The binder covers a mostly helical surface toward the C-terminal end of its target, a helix-turn-helix transcriptional regulator from Candidatus Saccharibacteria. All structures here are computed, and each verdict on binding comes from calculation rather than measurement.

Target sequence: MTRTAHKRSACPISYSLDLFGDKWTLLIMRDVLLFGRCYFREFARDERIASNILADRLARLESAGLLDKQRDPLQGNQYIYSPTDSSWQLLPLLVELLFWGACADPHAAVSDDYRTTIAQEKDLLKQEIMLAAKTGTFVDYYHNTMGIQG

Starting binder, a 94-residue miniprotein: QDDDDDSDAGRRRRRRINQLARQALSLQDEFRSSGNRRQDRRLYRIAESAFSVVALLLARITNKKEREKLEDLGEMLKALARLYRERIRRRARQ

Modelled complex:
């Protein structure tokens, strides 16, 4: 992993910002860990990221040991990006960030009922999301539990 | 009140418990058929995560029948996690 040209403190949060301190990198990890996405064309689609920026961020994540990159044996000009054990350790951080955003932004795509439940049952909801991510069922969890319902 | 079978809270509890029961059965079935250490590590982590949800639900639920079911699921998930962990260790030596 390459730091910027300006050296910064030895603070561990400063190190984390060198990797995650942009608009895109944590959303790529969200796509991989929560949504189970694995192809370049799937990453951060609603964020309008330029292809050269996406390619750079994926390379940084691979260098940091947070993604494995393999050529797709069935579609030889595509790569498959997979999570690592290290990236699964990131999942609790993503969930905390999701909860903070859901409560801080009244326009977030999370129901008011779920937002209230975060305040009351945070530890339970966090573990449920983590289980849904690990089992590949987060999209179902979102639609059934987190999202705006009629 | 909100904890009865017909309340929104009661329906949420039943959904959570049923989902955990399905997950525990899936882990049991996959233990019989899993053929490699990488898959065993994934399934071990799922078992541990599911047990964490059971433990948090037990801290909140007072209904006797629901607690008994959750305690049974918790023991099953702990046993599965131990079986997966032991098989991971055995396969590391091969």
């Amino acid at each position: 992993m390459t730091r910027t040209a300006h050296k910064r403190s030895a603070c561990p949060i400063s190190y984390s910002l060198d990797l995650f301190g942009d608009k895109w990198t944590l959303l790529i990890m969200r796509d991989v860990l929560l949504f189970g996405r694995c192809y370049f064309r799937e990453f951060a689609r609603d964020e309008r990221i330029a292809s050269n920026i996406l390619a750079d961020r994926l390379a940084r994540l691979e260098s940091a040991g947070l993604l494995d990159k393999q050529r797709d044996p069935l579609q030889g000009n595509q790569y498959i990006y997979s999570p690592t054990d290290s990236s699964w350790q990131l999942l609790p951080l993503l969930v905390e960030l999701l909860f903070w955003g859901a409560c801080a932004d009244p326009h977030a795509a999370v129901s008011d009922d779920y937002r209230t439940t975060i305040a009351q049952e945070k530890d339970l909801l966090k573990q449920e999301i983590m289980l849904a991510a690990k089992t590949g069922t987060f999209v179902d969890y979102y639609h059934n539990t987190m999202g705006i319902q009629g | 009140q909100d904890d009865d079978d017909d309340s929104d809270a009661g329906r949420r509890r039943r959904r959570r418990i049923n989902q955990l029961a399905r997950q525990a059965l899936s882990l049991q079935d996959e233990f019989r058929s899993s053929g490699n250490r990488r898959q065993d590590r994934r399934l071990y982590r799922i078992a541990e995560s599911a047990f964490s949800v059971v433990a948090l639900l037990l801290a909140r639920i007072t209904n006797k029948k629901e607690r008994e079911k959750l305690e049974d699921l918790g023991e099953m998930l702990k046993a599965l996690a131990r079986l997966y962990r032991e098989r991971i260790r055995r396969r590391a030596r091969q």

Each candidate is made from the best design so far, called the template, and compared with it. Replacements are always in the binder.

Q: In the binder's first helix, Gln23 rests against target Thr135, and in its second, Ile46 rests against target Lys134 and Thr135. How would you describe the impact of Gln23 to Ser with Ile46 to Thr?

A: Positive, by prediction, and this becomes the template. Ser23 packs against target Leu131 and Thr135 and hydrogen-bonds to Thr135 and Thr137, while Thr46 only grazes the surface. The binder shifts: its Arg12 pairs with target Asp113 and its Gln19 bonds to Thr137, though some packing on Gln127 and Glu128 is lost. Smaller side chains may allow a better seating, but neither replacement can be credited alone.

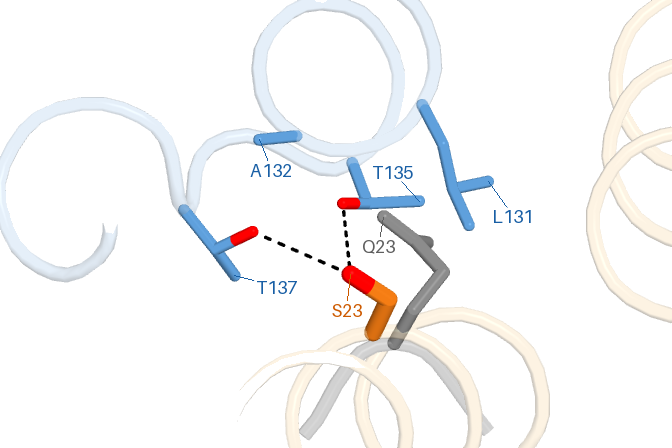
Gln23 to Ser near target Leu131, Ala132, Thr135 and Thr137, with the old binder laid onto the new pose, the old side chain gray, the new one orange and target residues blue. Dashes in these pictures mark polar contacts in a single prediction; some don't hold up in repeat predictions, and the text doesn't count them.

Q: Arg16, in the first helix, forms salt bridges with target Glu121 and Glu128, while Ser52, in the second, brushes Gln127. Would Arg16 to Lys with Ser52 to Asp be an upgrade?

A: No, a predicted downgrade, so the template stays. Lys16 keeps only the bridge to Glu128, and Asp52 makes no lasting contact. Arginine's broad charged head probably spans two carboxylates better than lysine's single amine, though the aspartate may share the blame.

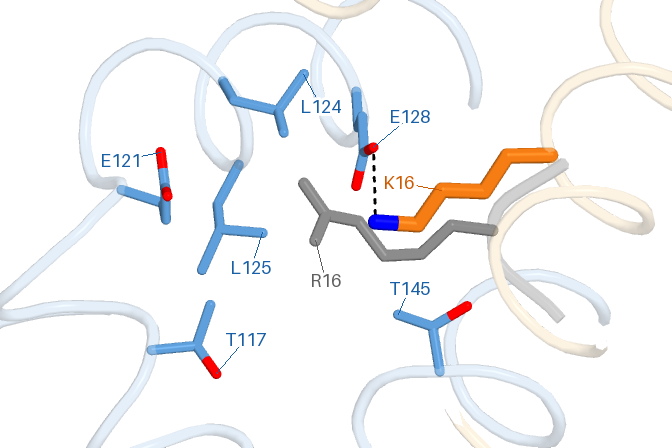
Arg16 to Lys among target Thr117, Glu121, Leu124, Leu125, Glu128 and Thr145.

Q: Arg42, in the second helix, only just reaches target Lys134. Does Arg42 to Phe make the binder stick better?

A: Yes, predicted binding improves, and Phe42 is carried forward. Its ring lies against target Trp88 and Lys134. An aromatic group likely suits the tryptophan and the lysine's hydrocarbon stem, and it removes a positive charge from beside another.

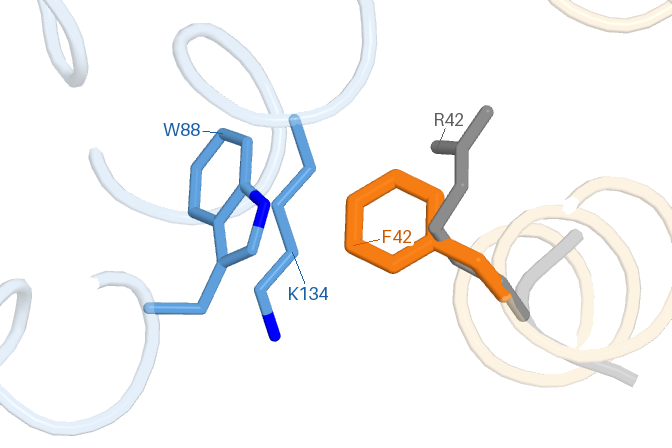
Arg42 to Phe beside target Trp88 and Lys134.

Q: Ser26, in the first helix, touches target Thr135 and hydrogen-bonds to its backbone. Val53, in the second, sits against Gln127. Would Ser26 to Asp with Val53 to Ala help or hurt?

A: Hurt badly, in the model, and both are dropped. No reliable bound arrangement emerges, so there are no new contacts to read. A carboxylate may be unwelcome so near the target's backbone, or alanine may leave a gap that valine filled.

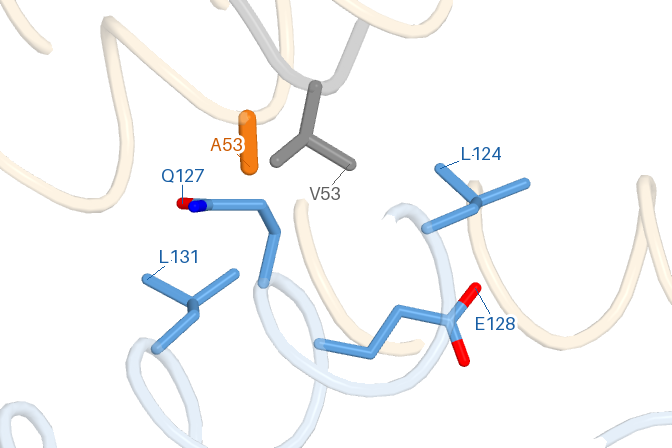
Val53 to Ala near target Leu124, Gln127, Glu128 and Leu131.

Q: Arg15, in the first helix, grazes target Asn144. What is the impact of Arg15 to Lys?

A: Negligible, by prediction, so the template stands. Lysine grazes Asn144 too, and so light a contact seems not to distinguish the two positive side chains.

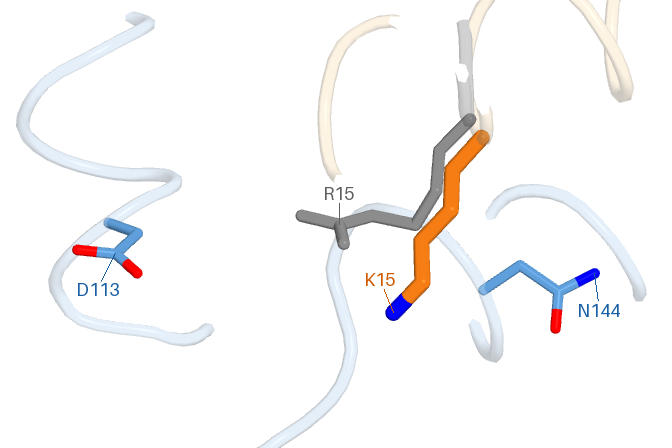
Arg15 to Lys near target Asp113 and Asn144.

Q: Neither Asp8, in the first helix, nor Ser49, in the second, holds a steady contact in the template. Suppose someone swaps in Asp8 to Pro and Ser49 to Glu. Is that an upgrade?

A: Yes, a computed upgrade, and both are kept. Glu49 forms a salt bridge with target Lys134, and binder Arg16 regains its packing on Glu128. Pro8 stays clear of the target. The longer, acidic side chain is the plausible cause, although it is not tested alone.

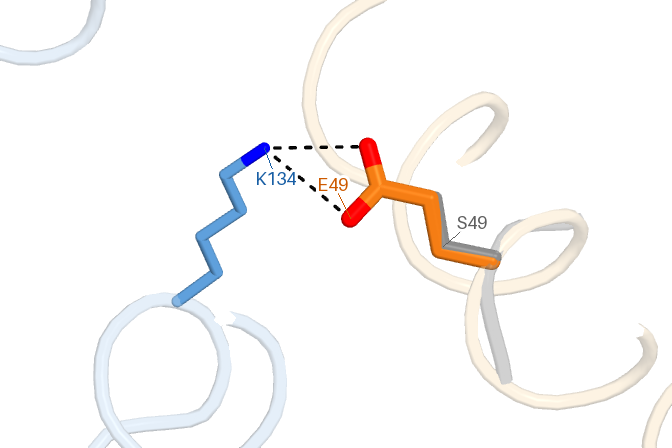
Ser49 to Glu beside target Lys134.

Q: In the first helix, Arg12 and Arg15 now both form salt bridges with target Asp113, and Arg15 also bonds to the backbone of Asn144. Does Arg12 to Leu with Arg15 to Lys make the binder stick better?

A: Yes, modelled binding improves, and this is the new template. Both bridges go, but Leu12 nestles against target Tyr114, Thr117 and Thr145, while Lys15 skims Asn144 and Thr145. Binder Arg16 gains packing on Leu125, and Gln19 trades its bonds to Thr137 for contact with Asp140. Burying leucine probably outweighs the lost charge pairs. Lys15 alone made little difference earlier, which points to Leu12, though that was on another template.

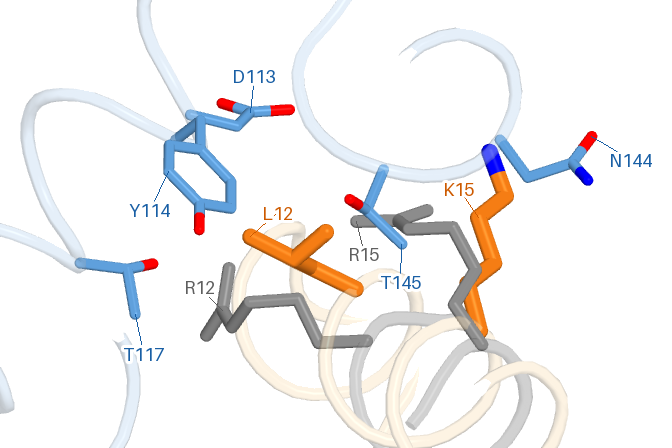
Arg12 to Leu and Arg15 to Lys near target Asp113, Tyr114, Thr117, Asn144 and Thr145.

Q: Gly35 sits in a binder loop with no regular target contact. Would Gly35 to Thr help or hurt?

A: Neither, the prediction says, and it is not kept. Threonine also stays off the target, so it presumably has nothing to add.

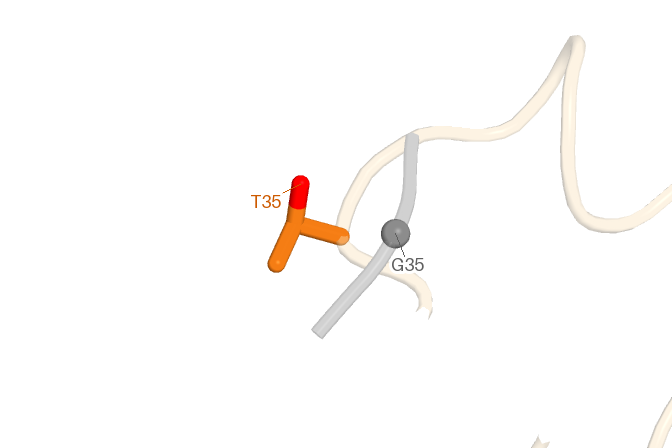
Gly35 to Thr, with no target residue close enough to draw.

Q: Arg16 bridges target Glu121 and Glu128 and lies against Leu125 and Thr145, while Glu49 pairs with Lys134. How would you describe the impact of Arg16 to Tyr with Glu49 to Lys?

A: Strongly negative, by prediction, and the template stays. The model finds no convincing way to dock this candidate. Tyrosine cannot supply the charge the two glutamates seem to favor, and Lys49 would face another lysine. Either could be responsible.

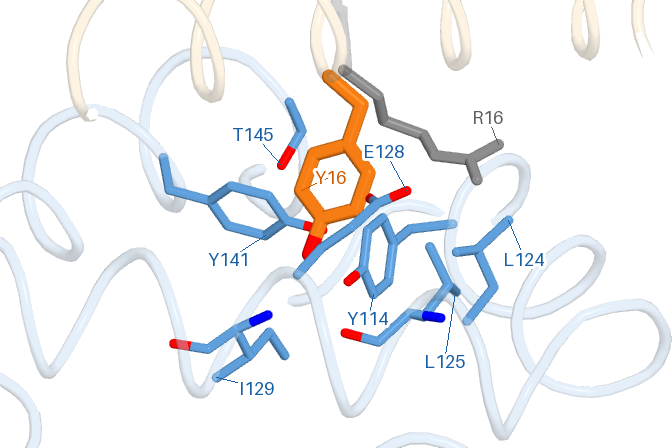
Arg16 to Tyr, laid onto the earlier design's pose, among target Tyr114, Leu124, Leu125, Glu128, Ile129, Tyr141 and Thr145.

Q: In the first helix, Ser26 bonds to the backbone of target Thr135, and Gln28 has no stable partner. Would Ser26 to Ala with Gln28 to Glu be an upgrade?

A: No, a predicted wash, and neither is adopted. Ala26 loses the bond and lightly touches Thr135 and Thr137, Glu28 finds no partner, and binder Leu12 picks up contact with Asp113. The serine's bond appears dispensable.

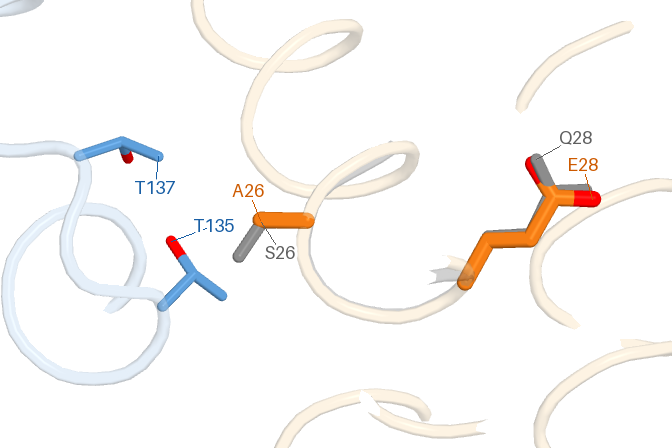
Ser26 to Ala and Gln28 to Glu near target Thr135 and Thr137.

Q: Glu30, in the first helix, stays off the target, while Leu56, in the second, leans on target Leu124. Does Glu30 to Ala with Leu56 to Gly make the binder stick better?

A: No, computed binding stays roughly level, and the template holds. Ala30 makes no contact, Gly56 hardly reaches Leu124, and binder Leu12 again meets Asp113. Neighboring Leu57 also covers Leu124, which may cushion the loss.

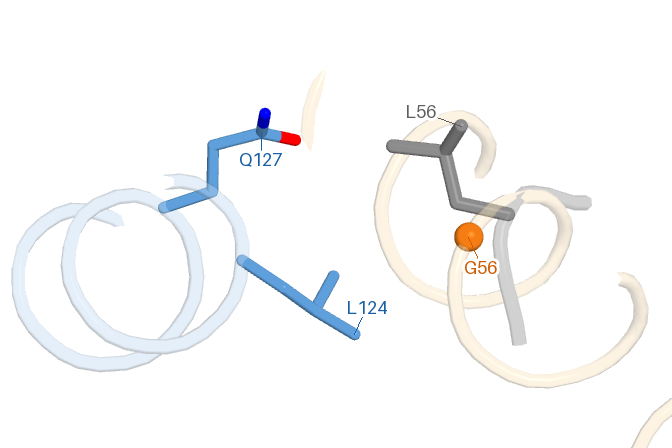
Leu56 to Gly near target Leu124 and Gln127.

Q: Binder Lys69 and Ile88 lie in the third helix, without lasting target contacts. Would Lys69 to Arg with Ile88 to Val help or hurt?

A: Neither, in the model, so both are left out. These conservative replacements remain off the interface, which likely explains the indifference.

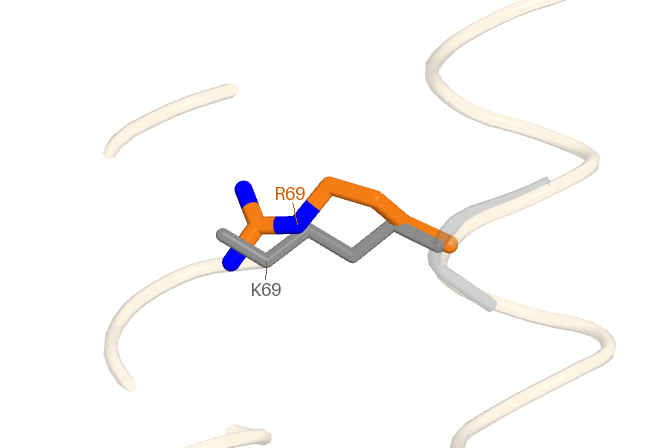
Lys69 to Arg, with no target residue close enough to draw.

Q: Ser26 still hydrogen-bonds to the backbone of target Thr135. What is the impact of Ser26 to Ala on its own?

A: Negligible, by prediction, and serine stays. Alanine brushes Thr135 and Thr137, and binder Leu12 touches Asp113. The earlier collapse with Asp26 and Ala53 therefore probably reflects more than the loss of this bond.

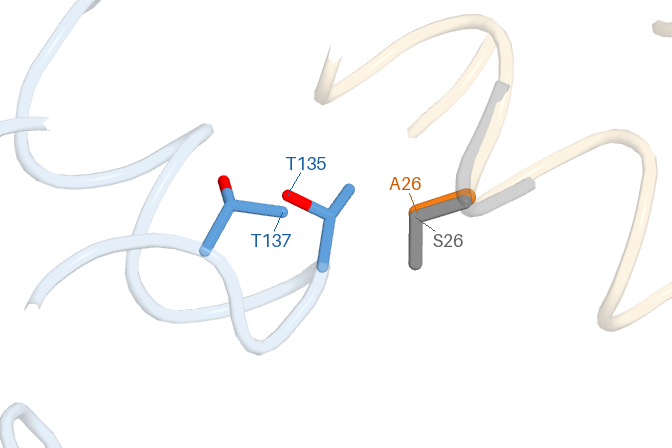
Ser26 to Ala beside target Thr135 and Thr137.

Q: Binder Arg38, in the second helix, and Ile88, in the third, have no steady hold on the target. Is Arg38 to Lys with Ile88 to Val an upgrade?

A: No, a computed wash, leaving the template unchanged. Lys38 skims target Asp85, Val88 stays away, and binder Leu12 touches Asp113. The lysine's contact seems too fleeting to matter.

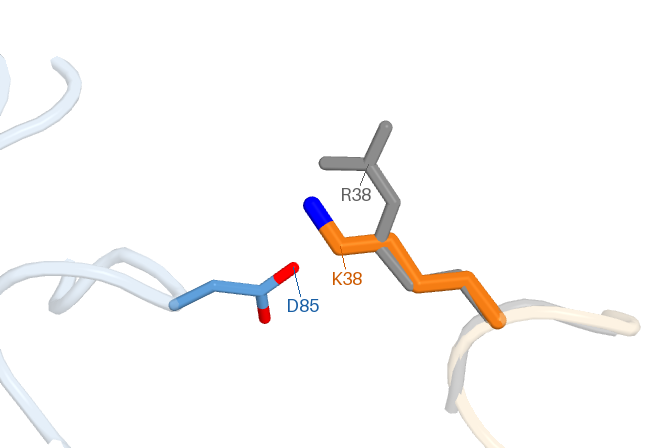
Arg38 to Lys near target Asp85.

Q: Ser26 has its backbone bond to target Thr135, and Ala55, in the second helix, has no target contact. Does Ser26 to Ala with Ala55 to Glu make the binder stick better?

A: No, predicted binding is about the same, and neither is kept. Ala26 again grazes Thr135 and Thr137, and the added charge at Glu55 finds no target partner.

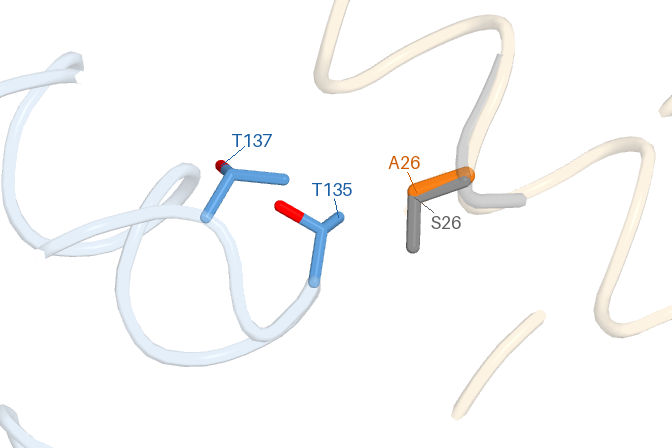
Ser26 to Ala near target Thr135 and Thr137.

The best design overall carries Asp8 to Pro, Arg12 to Leu, Arg15 to Lys, Gln23 to Ser, Arg42 to Phe, Ile46 to Thr and Ser49 to Glu. It is predicted to bind far better than the start, with a confidently modelled interface.

Final binder: QDDDDDSPAGRLRRKRINQLARSALSLQDEFRSSGNRRQDRFLYRTAEEAFSVVALLLARITNKKEREKLEDLGEMLKALARLYRERIRRRARQ

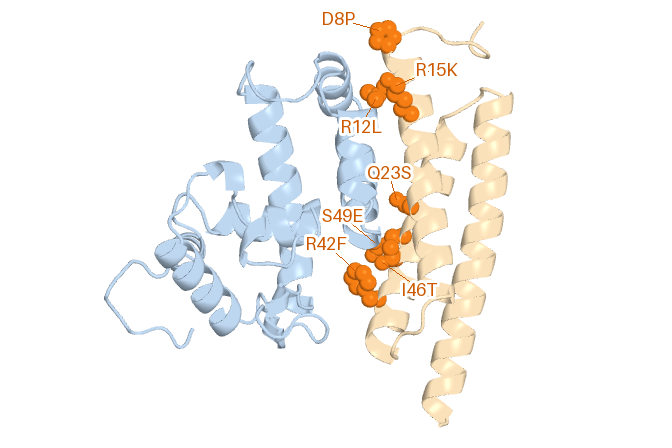
The final complex, with the target pale blue, the binder pale orange and side chains that differ from the start as orange spheres.

On the binder's first helix, the predictions favor leucine at 12 against target Tyr114, Thr117 and Thr145, arginine at 16 between Glu121 and Glu128, and a small hydroxyl at 23 for Thr135 and Thr137. Binder Gln19 and Arg22 add polar contacts at target Tyr141 and Asp140. On the second helix, they favor an aromatic ring at 42 against target Trp88 and Lys134, and an acid at 49 to pair with that lysine. Binder Ala50, Val53 and Leu57 cover target Leu131, Gln127 and Leu124, and Arg60 pairs with Glu121.

The predictions tolerate alanine at binder position 26 and glycine at 56, and show little gain from the loop and third-helix replacements tried. They argue against giving up Arg16, placing an acid at 26 or 52, shrinking Val53 or putting a positive charge at 49, though each of those warnings comes from a paired replacement.